Changes to a minibinder against a Clostridiaceae prohead protease

The starting design is a helical minibinder of 92 residues that lays its second and third helices across the strands and neighbouring loops of a prohead protease from Clostridiaceae. Every structure and effect described here is computed rather than measured.

Target sequence: MIMREKLKKDLFDKRITDIVANRIYLIHVPEGEECGDIYIEYMFYNKSKTDYSSNRALYRKHYIQIDIFSIGDFTDLENALEEVLQEKGYCDIESVDGFEEKTKLYTLKYRCTYKERLNA

Starting binder: GRKLDLKNPEDARELIERIKEAALRYMADIDEDRGETVAENIADALKEYGGRVDYILKHYREKVSPEDFKKAESFEKFAADVRELVKELLLN

The two are predicted to dock like this:
């Protein structure tokens, strides 16, 4: 809903798109798509109500995974992504490096959260 | 029958509720919020990728673990239910 549109908008920040252009894909890059040397996949993997007042949750916490795929160096994108995420209010930012054998791509898999304020 | 238009918020919500019911049926340790997240991912992808349900389900399987499902066959049953919903509600 609004949060899913916000994440897409935040990921299309110029600092990120200067590096990956429009190669930012929900779930998985489409077959046949030219994904270049470096690209992003993203997905929400959970949400939960949090921060209860006596009778109602005040927030909904969204759980997000953002994956960088690169044939090599992703330092500039890593720095841009972390800067954008921090600036746009994402929390609990952590990442795990990896390598995907079937595609021969280096991976940097981020997980983070965002607290959406619930209306009373 | 009437086909859903995923650009219409009420139609998108109806599809999401139907997929959520399938997720709750087949996934392990799942609640309404997590089920809705799963359903929103798939509905969003259906909208973004023009109803390519087999493509979406193939790659969604790569994003989940066997432990996310109740039994070894549960993902395939979930996927079958989603494909039937797409045929029923989006395709003619």
């Amino acid at each position: 809903m609004i949060m899913r549109e916000k994440l897409k908008k935040d990921l299309f920040d110029k600092r990120i798109t200067d590096i990956v252009a429009n190669r930012i894909y929900l779930i998985h890059v489409p077959e046949g798509e030219e994904c270049g040397d470096i690209y992003i996949e993203y997905m929400f993997y959970n949400k939960s109500k949090t921060d209860y007042s006596s009778n109602r949750a005040l927030y909904r916490k969204h759980y997000i995974q953002i994956d960088i795929f690169s044939i090599g160096d992703f330092t500039d994108l890593e720095n841009a992504l972390e800067e954008v995420l921090q600036e746009k209010g994402y929390c609990d930012i952590e990442s795990v490096d990896g390598f995907e054998e079937k595609t021969k791509l280096y991976t940097l898999k981020y997980r983070c959260t965002y607290k959406e304020r619930l209306n009373a | 029958g009437r086909k859903l238009d995923l650009k219409n918020p009420e139609d998108a919500r109806e599809l999401i509720e139907r997929i959520k019911e399938a997720a709750l049926r087949y996934m392990a340790d799942i609640d309404e919020d997590r089920g809705e997240t799963v359903a929103e991912n798939i509905a969003d992808a259906l909208k973004e990728y023009g109803g390519r349900v087999d493509y979406i389900l193939k790659h969604y399987r790569e994003k989940v673990s066997p432990e996310d499902f109740k039994k070894a066959e549960s993902f395939e049953k979930f996927a079958a239910d989603v494909r039937e919903l797409v045929k029923e509600l989006l395709l003619n």

On the binder's second helix, T37 and N41 rest on the target strand around F44, while E36, E40, D44 and E48 form salt bridges with the basic target residues K47, R4 and K8. Binder Y49, Y55 and H59 line the target stretch from L26 to E31, and binder K63 reaches over target I27 and M43 to the acidic E41 and D67. Each trial alters the binder and is compared with the running best, initially this design.

Trial 1, N41W, comes out behind in the prediction. The asparagine hydrogen-bonds to target R4 and the backbone of F44, whereas tryptophan only packs against target I27 and M43. The larger nonpolar surface apparently cannot repay those bonds, and binder Y49 and Y55 also lose some contact.

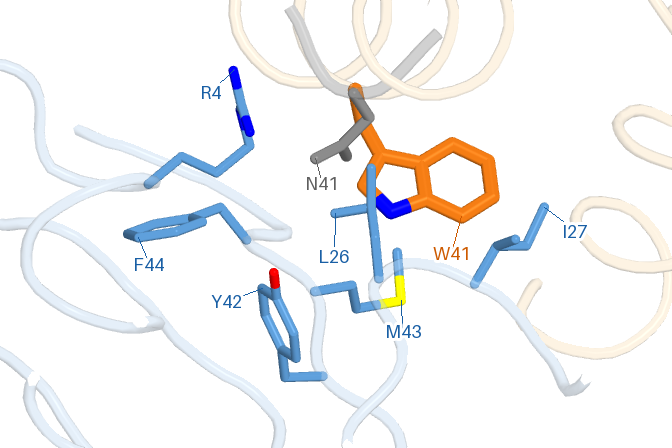
N41W beside target R4, I27, M43 and F44, with the old side chain in gray, the new one in orange and target residues in blue. These views use one predicted model apiece and draw its polar contacts as dashes; a bond that most other predictions lack is treated as absent in the text.

Trial 2, D33Q+R34N+K58R, falls far behind, and the binder can no longer be placed reliably. Binder D33 and R34 had rested on target K47 and N46, while K58 had no lasting contact. Removing an acid beside a lysine may hurt, but the three changes cannot be separated.

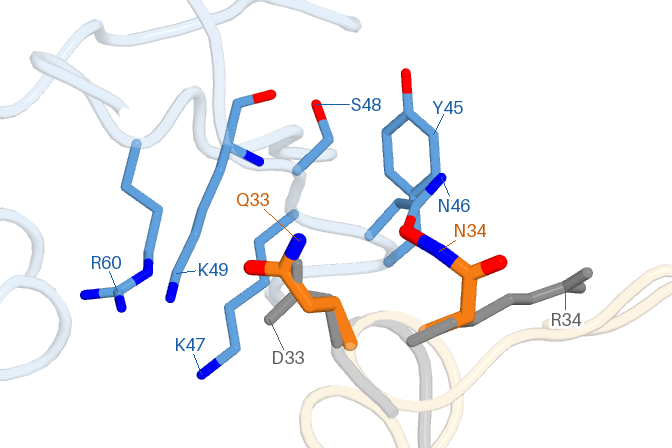
D33Q and R34N near target N46, K47 and R60.

In trial 3, T37D+K63F comes out far behind, with no trustworthy placement. Aspartate brings a charge to where threonine fits against target F44, Y45 and N46. Phenylalanine cannot make the lysine's salt bridges to target E41 and D67 or its hydrogen bond to the I27 backbone. Either change could be responsible.

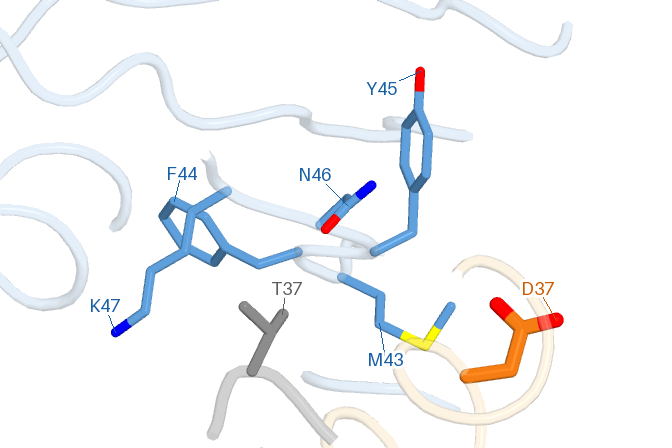
T37D laid onto the earlier design's pose, with target F44, Y45 and N46.

Trial 4 combines R34E+T37E+A45L and lands far behind, its position uncertain. An acid again replaces the threonine on the target strand, and another replaces the arginine next to target N46. Binder A45 only grazes target L26 and I27, but leucine might crowd them. No single cause stands out.

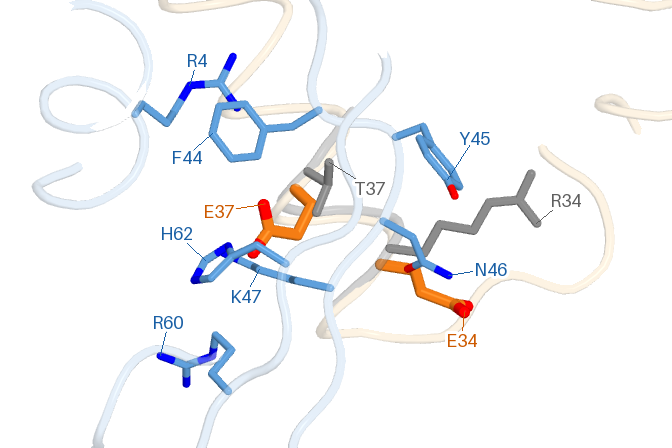
T37E and R34E laid onto the earlier design's pose, with target F44, Y45, N46 and K47.

Trial 5, D44E, comes out ahead in the prediction. Glutamate keeps the salt bridge to target R4 and the contact with L26, and now also lies against R4. Its extra methylene probably gives a better reach, and glutamate generally suits a helix better than aspartate. This design becomes the running best.

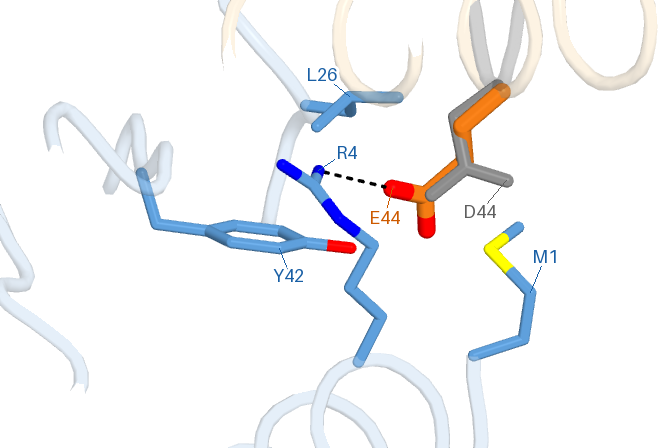
D44E with target R4 and L26.

With D33N+E36M+E44L, trial 6 drops far behind and yields no dependable complex. Three acids disappear together: D33 and E36 beside target K47, and E44 beside target R4. Neutral side chains cannot form salt bridges, so weaker charge matching is a plausible explanation.

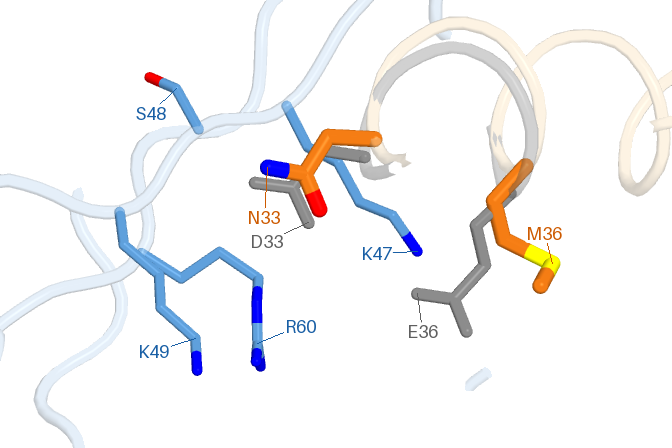
D33N and E36M near target K47 and R60.

Trial 7, E36L+E40F+Y60R, ends far behind, again without a reliable placement. Binder E36 and E40 had both paired with target K47, and E40 with R4 too. Nonpolar residues give up those pairings, while arginine puts a charge where tyrosine touched target M43. Any of these could contribute.

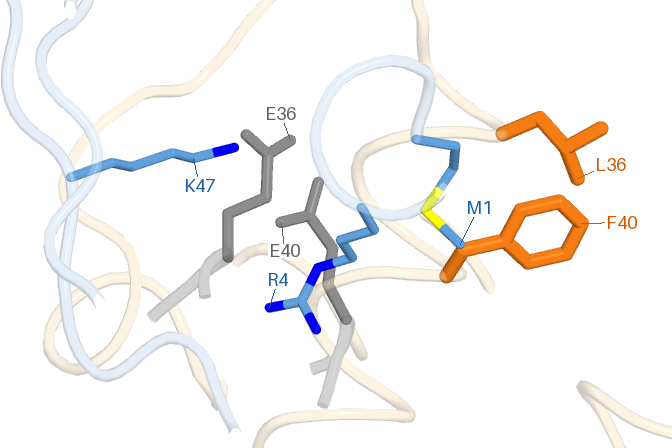
E40F and E36L laid onto the earlier design's pose, with target M1, R4 and K47.

R52Q, in trial 8, comes out about level. The arginine, in a binder loop, only brushes target P30, whereas glutamine hydrogen-bonds to the backbone of target E31. Binder E44 meanwhile loses hold of target R4, which may offset the gain. The change is not kept at this stage.

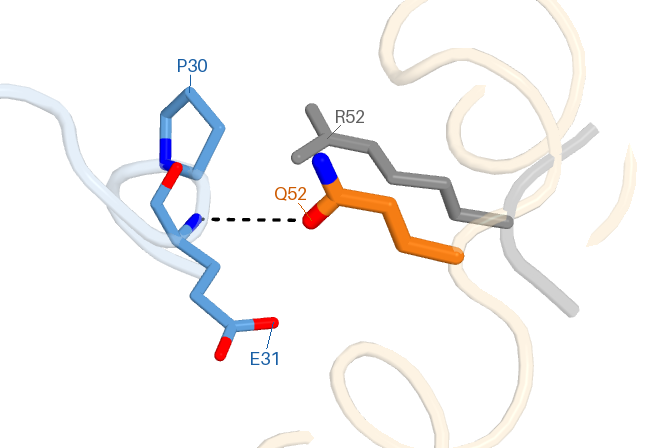
R52Q with target P30 and E31.

Trial 9, T37V+R52Q+E84K, moves ahead in the prediction. Valine has threonine's branched shape with a methyl in place of the hydroxyl. It keeps the packing on target F44, Y45 and N46, extends it to K47, and its backbone hydrogen-bonds to target R4. Q52 again meets the target E31 backbone, and position 84, on the fourth helix, has no steady contact before or after. The gain comes although binder E40 loses its salt bridge to K47 and E44 its contacts with R4. Since R52Q alone was level, valine is the likeliest contributor, though it is not tested separately. All three changes carry forward.

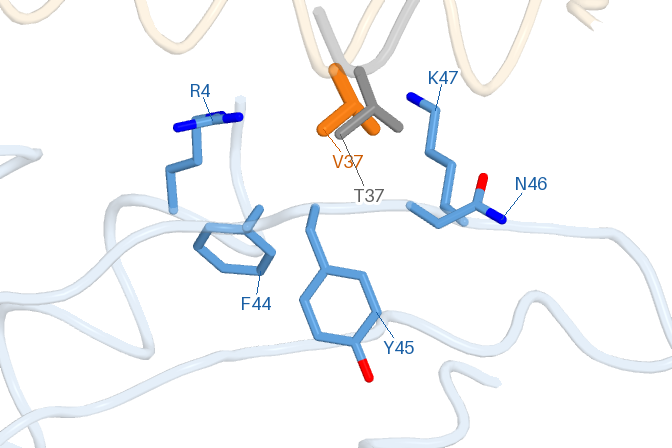
T37V with target R4, F44, Y45, N46 and K47.

Trial 10, D33E+Y49L, comes out far behind, and no clear binding position emerges. In the running best, binder D33 touches target K47 and pairs with R60, while Y49 hydrogen-bonds to the target L26 backbone and rests on P30. Glutamate preserves the charge, but leucine has neither ring nor hydroxyl, which makes Y49L the likelier, though unproven, cause.

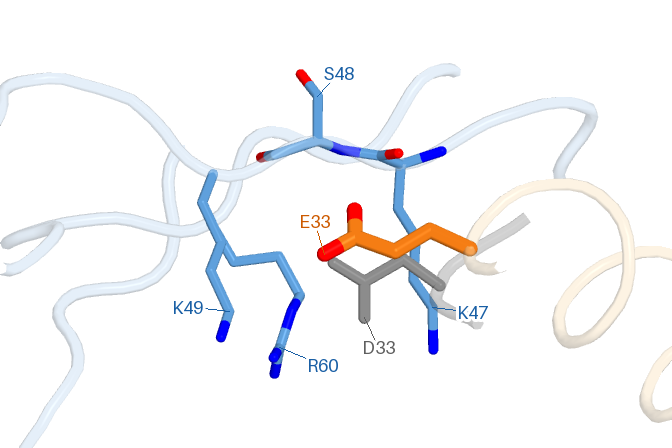
D33E near target K47 and R60.

For K7N, trial 11, the prediction is essentially unchanged. Neither side chain makes steady contact with the target from this binder loop. The salt bridge from binder E44 to target R4 reappears without evident benefit, and the change is dropped.

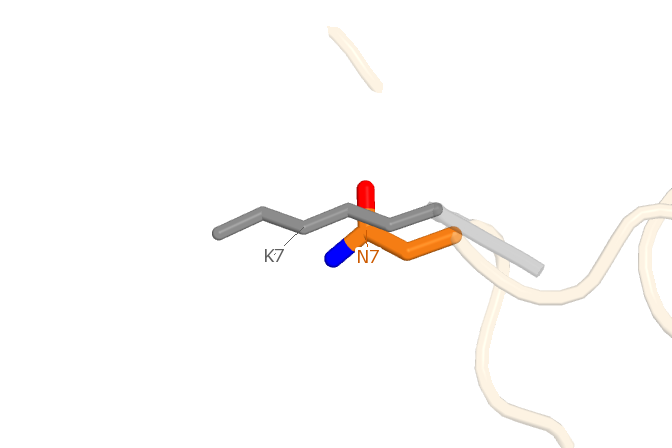
K7N, with no target residue close enough to draw.

Trial 12, K7N+P66K+K87D, finishes about even and is also set aside. These loop and fourth-helix positions have no lasting target contact in either form, which probably explains their tolerance. Binder E44 again regains its bridge to target R4 to no clear effect.

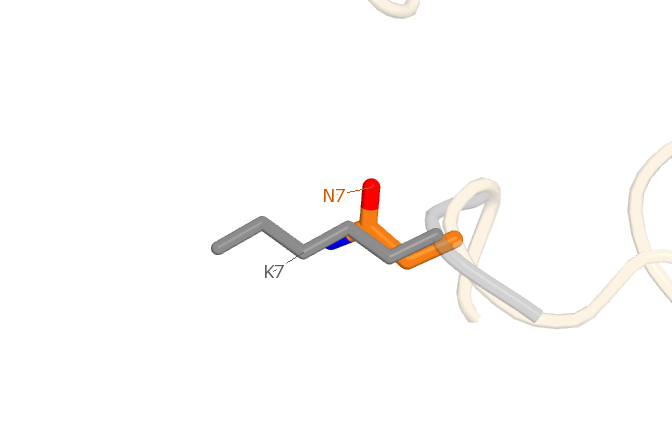
K7N, without any target residue near enough to show.

In trial 13, I30G+S65P comes out ahead. Both are loop positions that had no steady target contact. Glycine still has none, but proline now packs against target Y45, a pairing that suits its nonpolar ring. Binder Y55 gains packing on target H28, Y60 reaches target I27, and E40 recovers its bridge to target K47, while N41 slips off target M43. The new proline contact may explain the gain, although glycine could help the binder settle. Both changes join the running best.

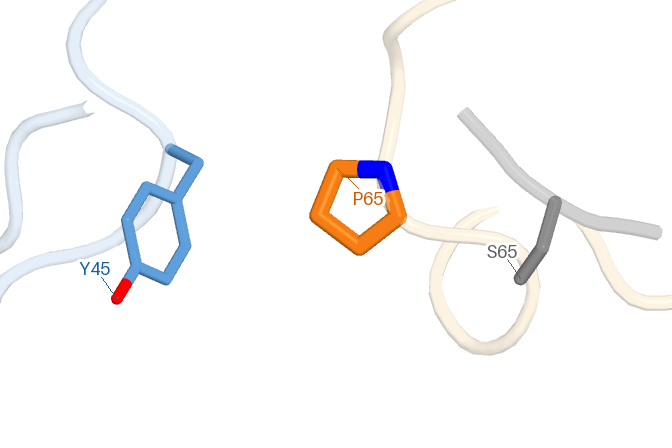
S65P beside target Y45, with the old binder laid onto the new pose.

Trial 14, E36R, falls behind in the prediction. Arginine still touches target K47, but the salt bridge gives way to neighbouring positive charges. This single change supports the inference that K47 is best met by an acid here.

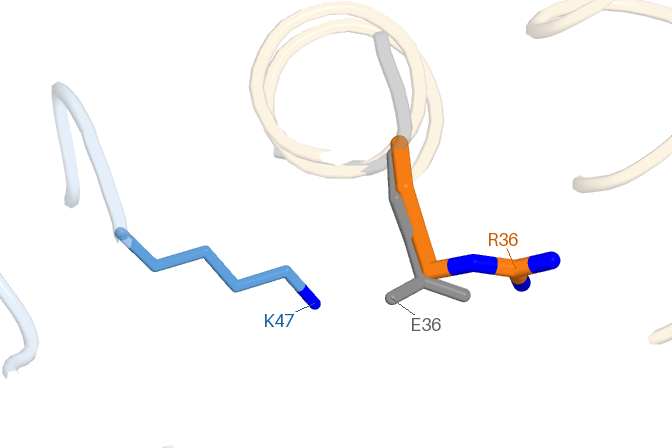
E36R with target K47.

N41S+Y49H puts trial 15 far behind. Serine keeps the hydrogen bonds to target R4 and the F44 backbone. Histidine keeps tyrosine's contacts with target L26 and P30 and adds a bond to the H28 backbone. Binder P65 does leave target Y45, but the contacts otherwise do little to explain so large a drop.

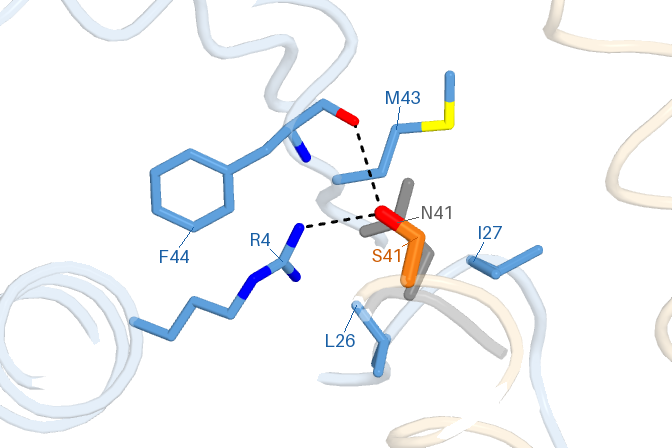
N41S with target R4, M43 and F44.

Trial 16, E44Y+H59T+Y60R, comes out far behind. Tyrosine at 44 trades target L26 for I2 and R4, threonine touches target H28 without histidine's hydrogen bond, and arginine gives up Y60's packing on target I27 and scarcely reaches M43. Binder Y55 and P65 also lose packing. The damage may be spread over all three changes.

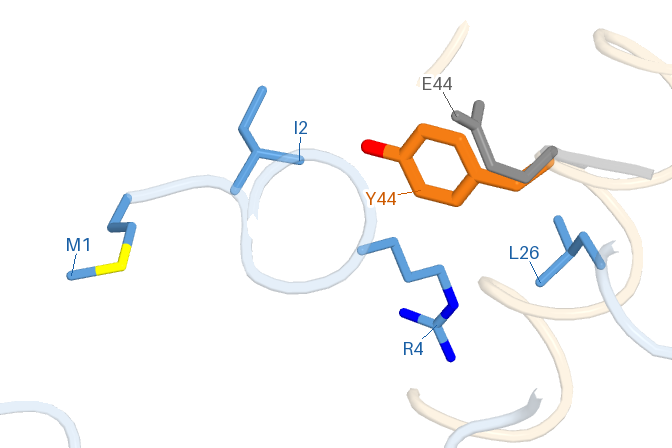
E44Y with target I2, R4 and L26.

With N41Q+Q52N, trial 17 sits far behind in the prediction. The longer Q41 keeps the bond to the target F44 backbone and packs on M43 and F44, but loses R4. The shorter N52 bonds to the side chain of target E31 instead of its backbone and stops packing on it. Binder V37 loses its bond to target R4, and P65 leaves target Y45. Amide length seems to matter at one or both positions.

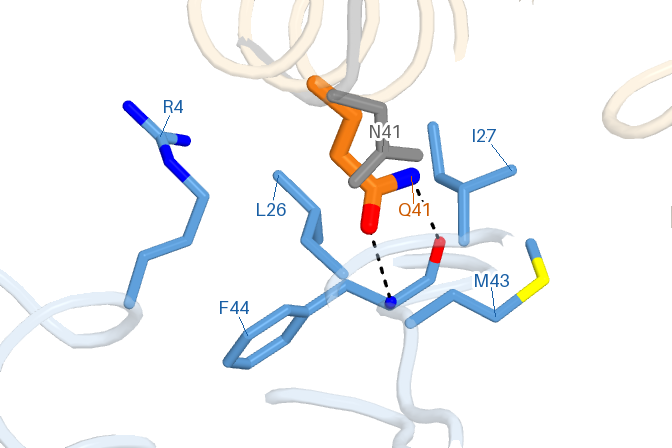
N41Q with target R4, M43 and F44.

The best design overall is that of trial 13, which carries I30G+T37V+D44E+R52Q+S65P+E84K. It comes out far ahead of the start in the prediction, with a confidently modelled interface.

Final binder: GRKLDLKNPEDARELIERIKEAALRYMADGDEDRGEVVAENIAEALKEYGGQVDYILKHYREKVPPEDFKKAESFEKFAADVRKLVKELLLN

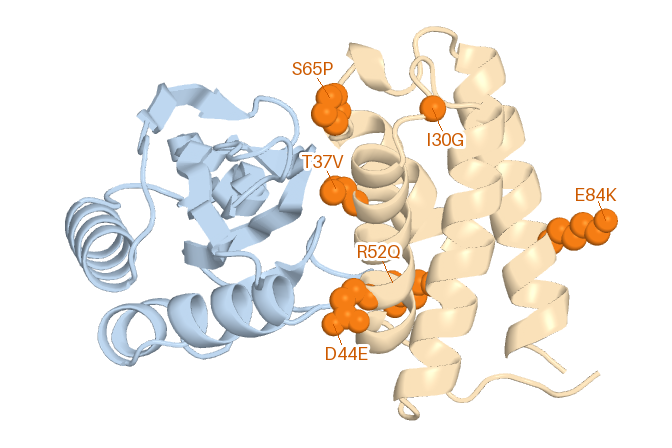
The whole final complex, with the target in pale blue, the binder in pale orange and side chains that differ from the start as orange spheres.

Against this target, the predictions favor a compact nonpolar side chain, valine, at binder position 37 on the F44 to K47 strand, with asparagine at 41 bonding to the target's backbone and R4. Around these they favor acids facing the basic target residues: E36 and E40 toward K47, and E40 toward R4. Glutamate is preferred to aspartate at 44, although it ends up touching only target L26. The best design also keeps binder Y49, Y55, H59 and Y60 along the target's L26 to E31 stretch, K63 against target E41 and D67, and proline at 65 on target Y45, though none of these is tested alone.

The clearest things to avoid are a bulky aromatic at 41 and a positive charge at 36. On evidence from combined changes only, the predictions also disfavor acids at 37, stripping several acids from the second helix, and replacing the tyrosines at 49 or 60.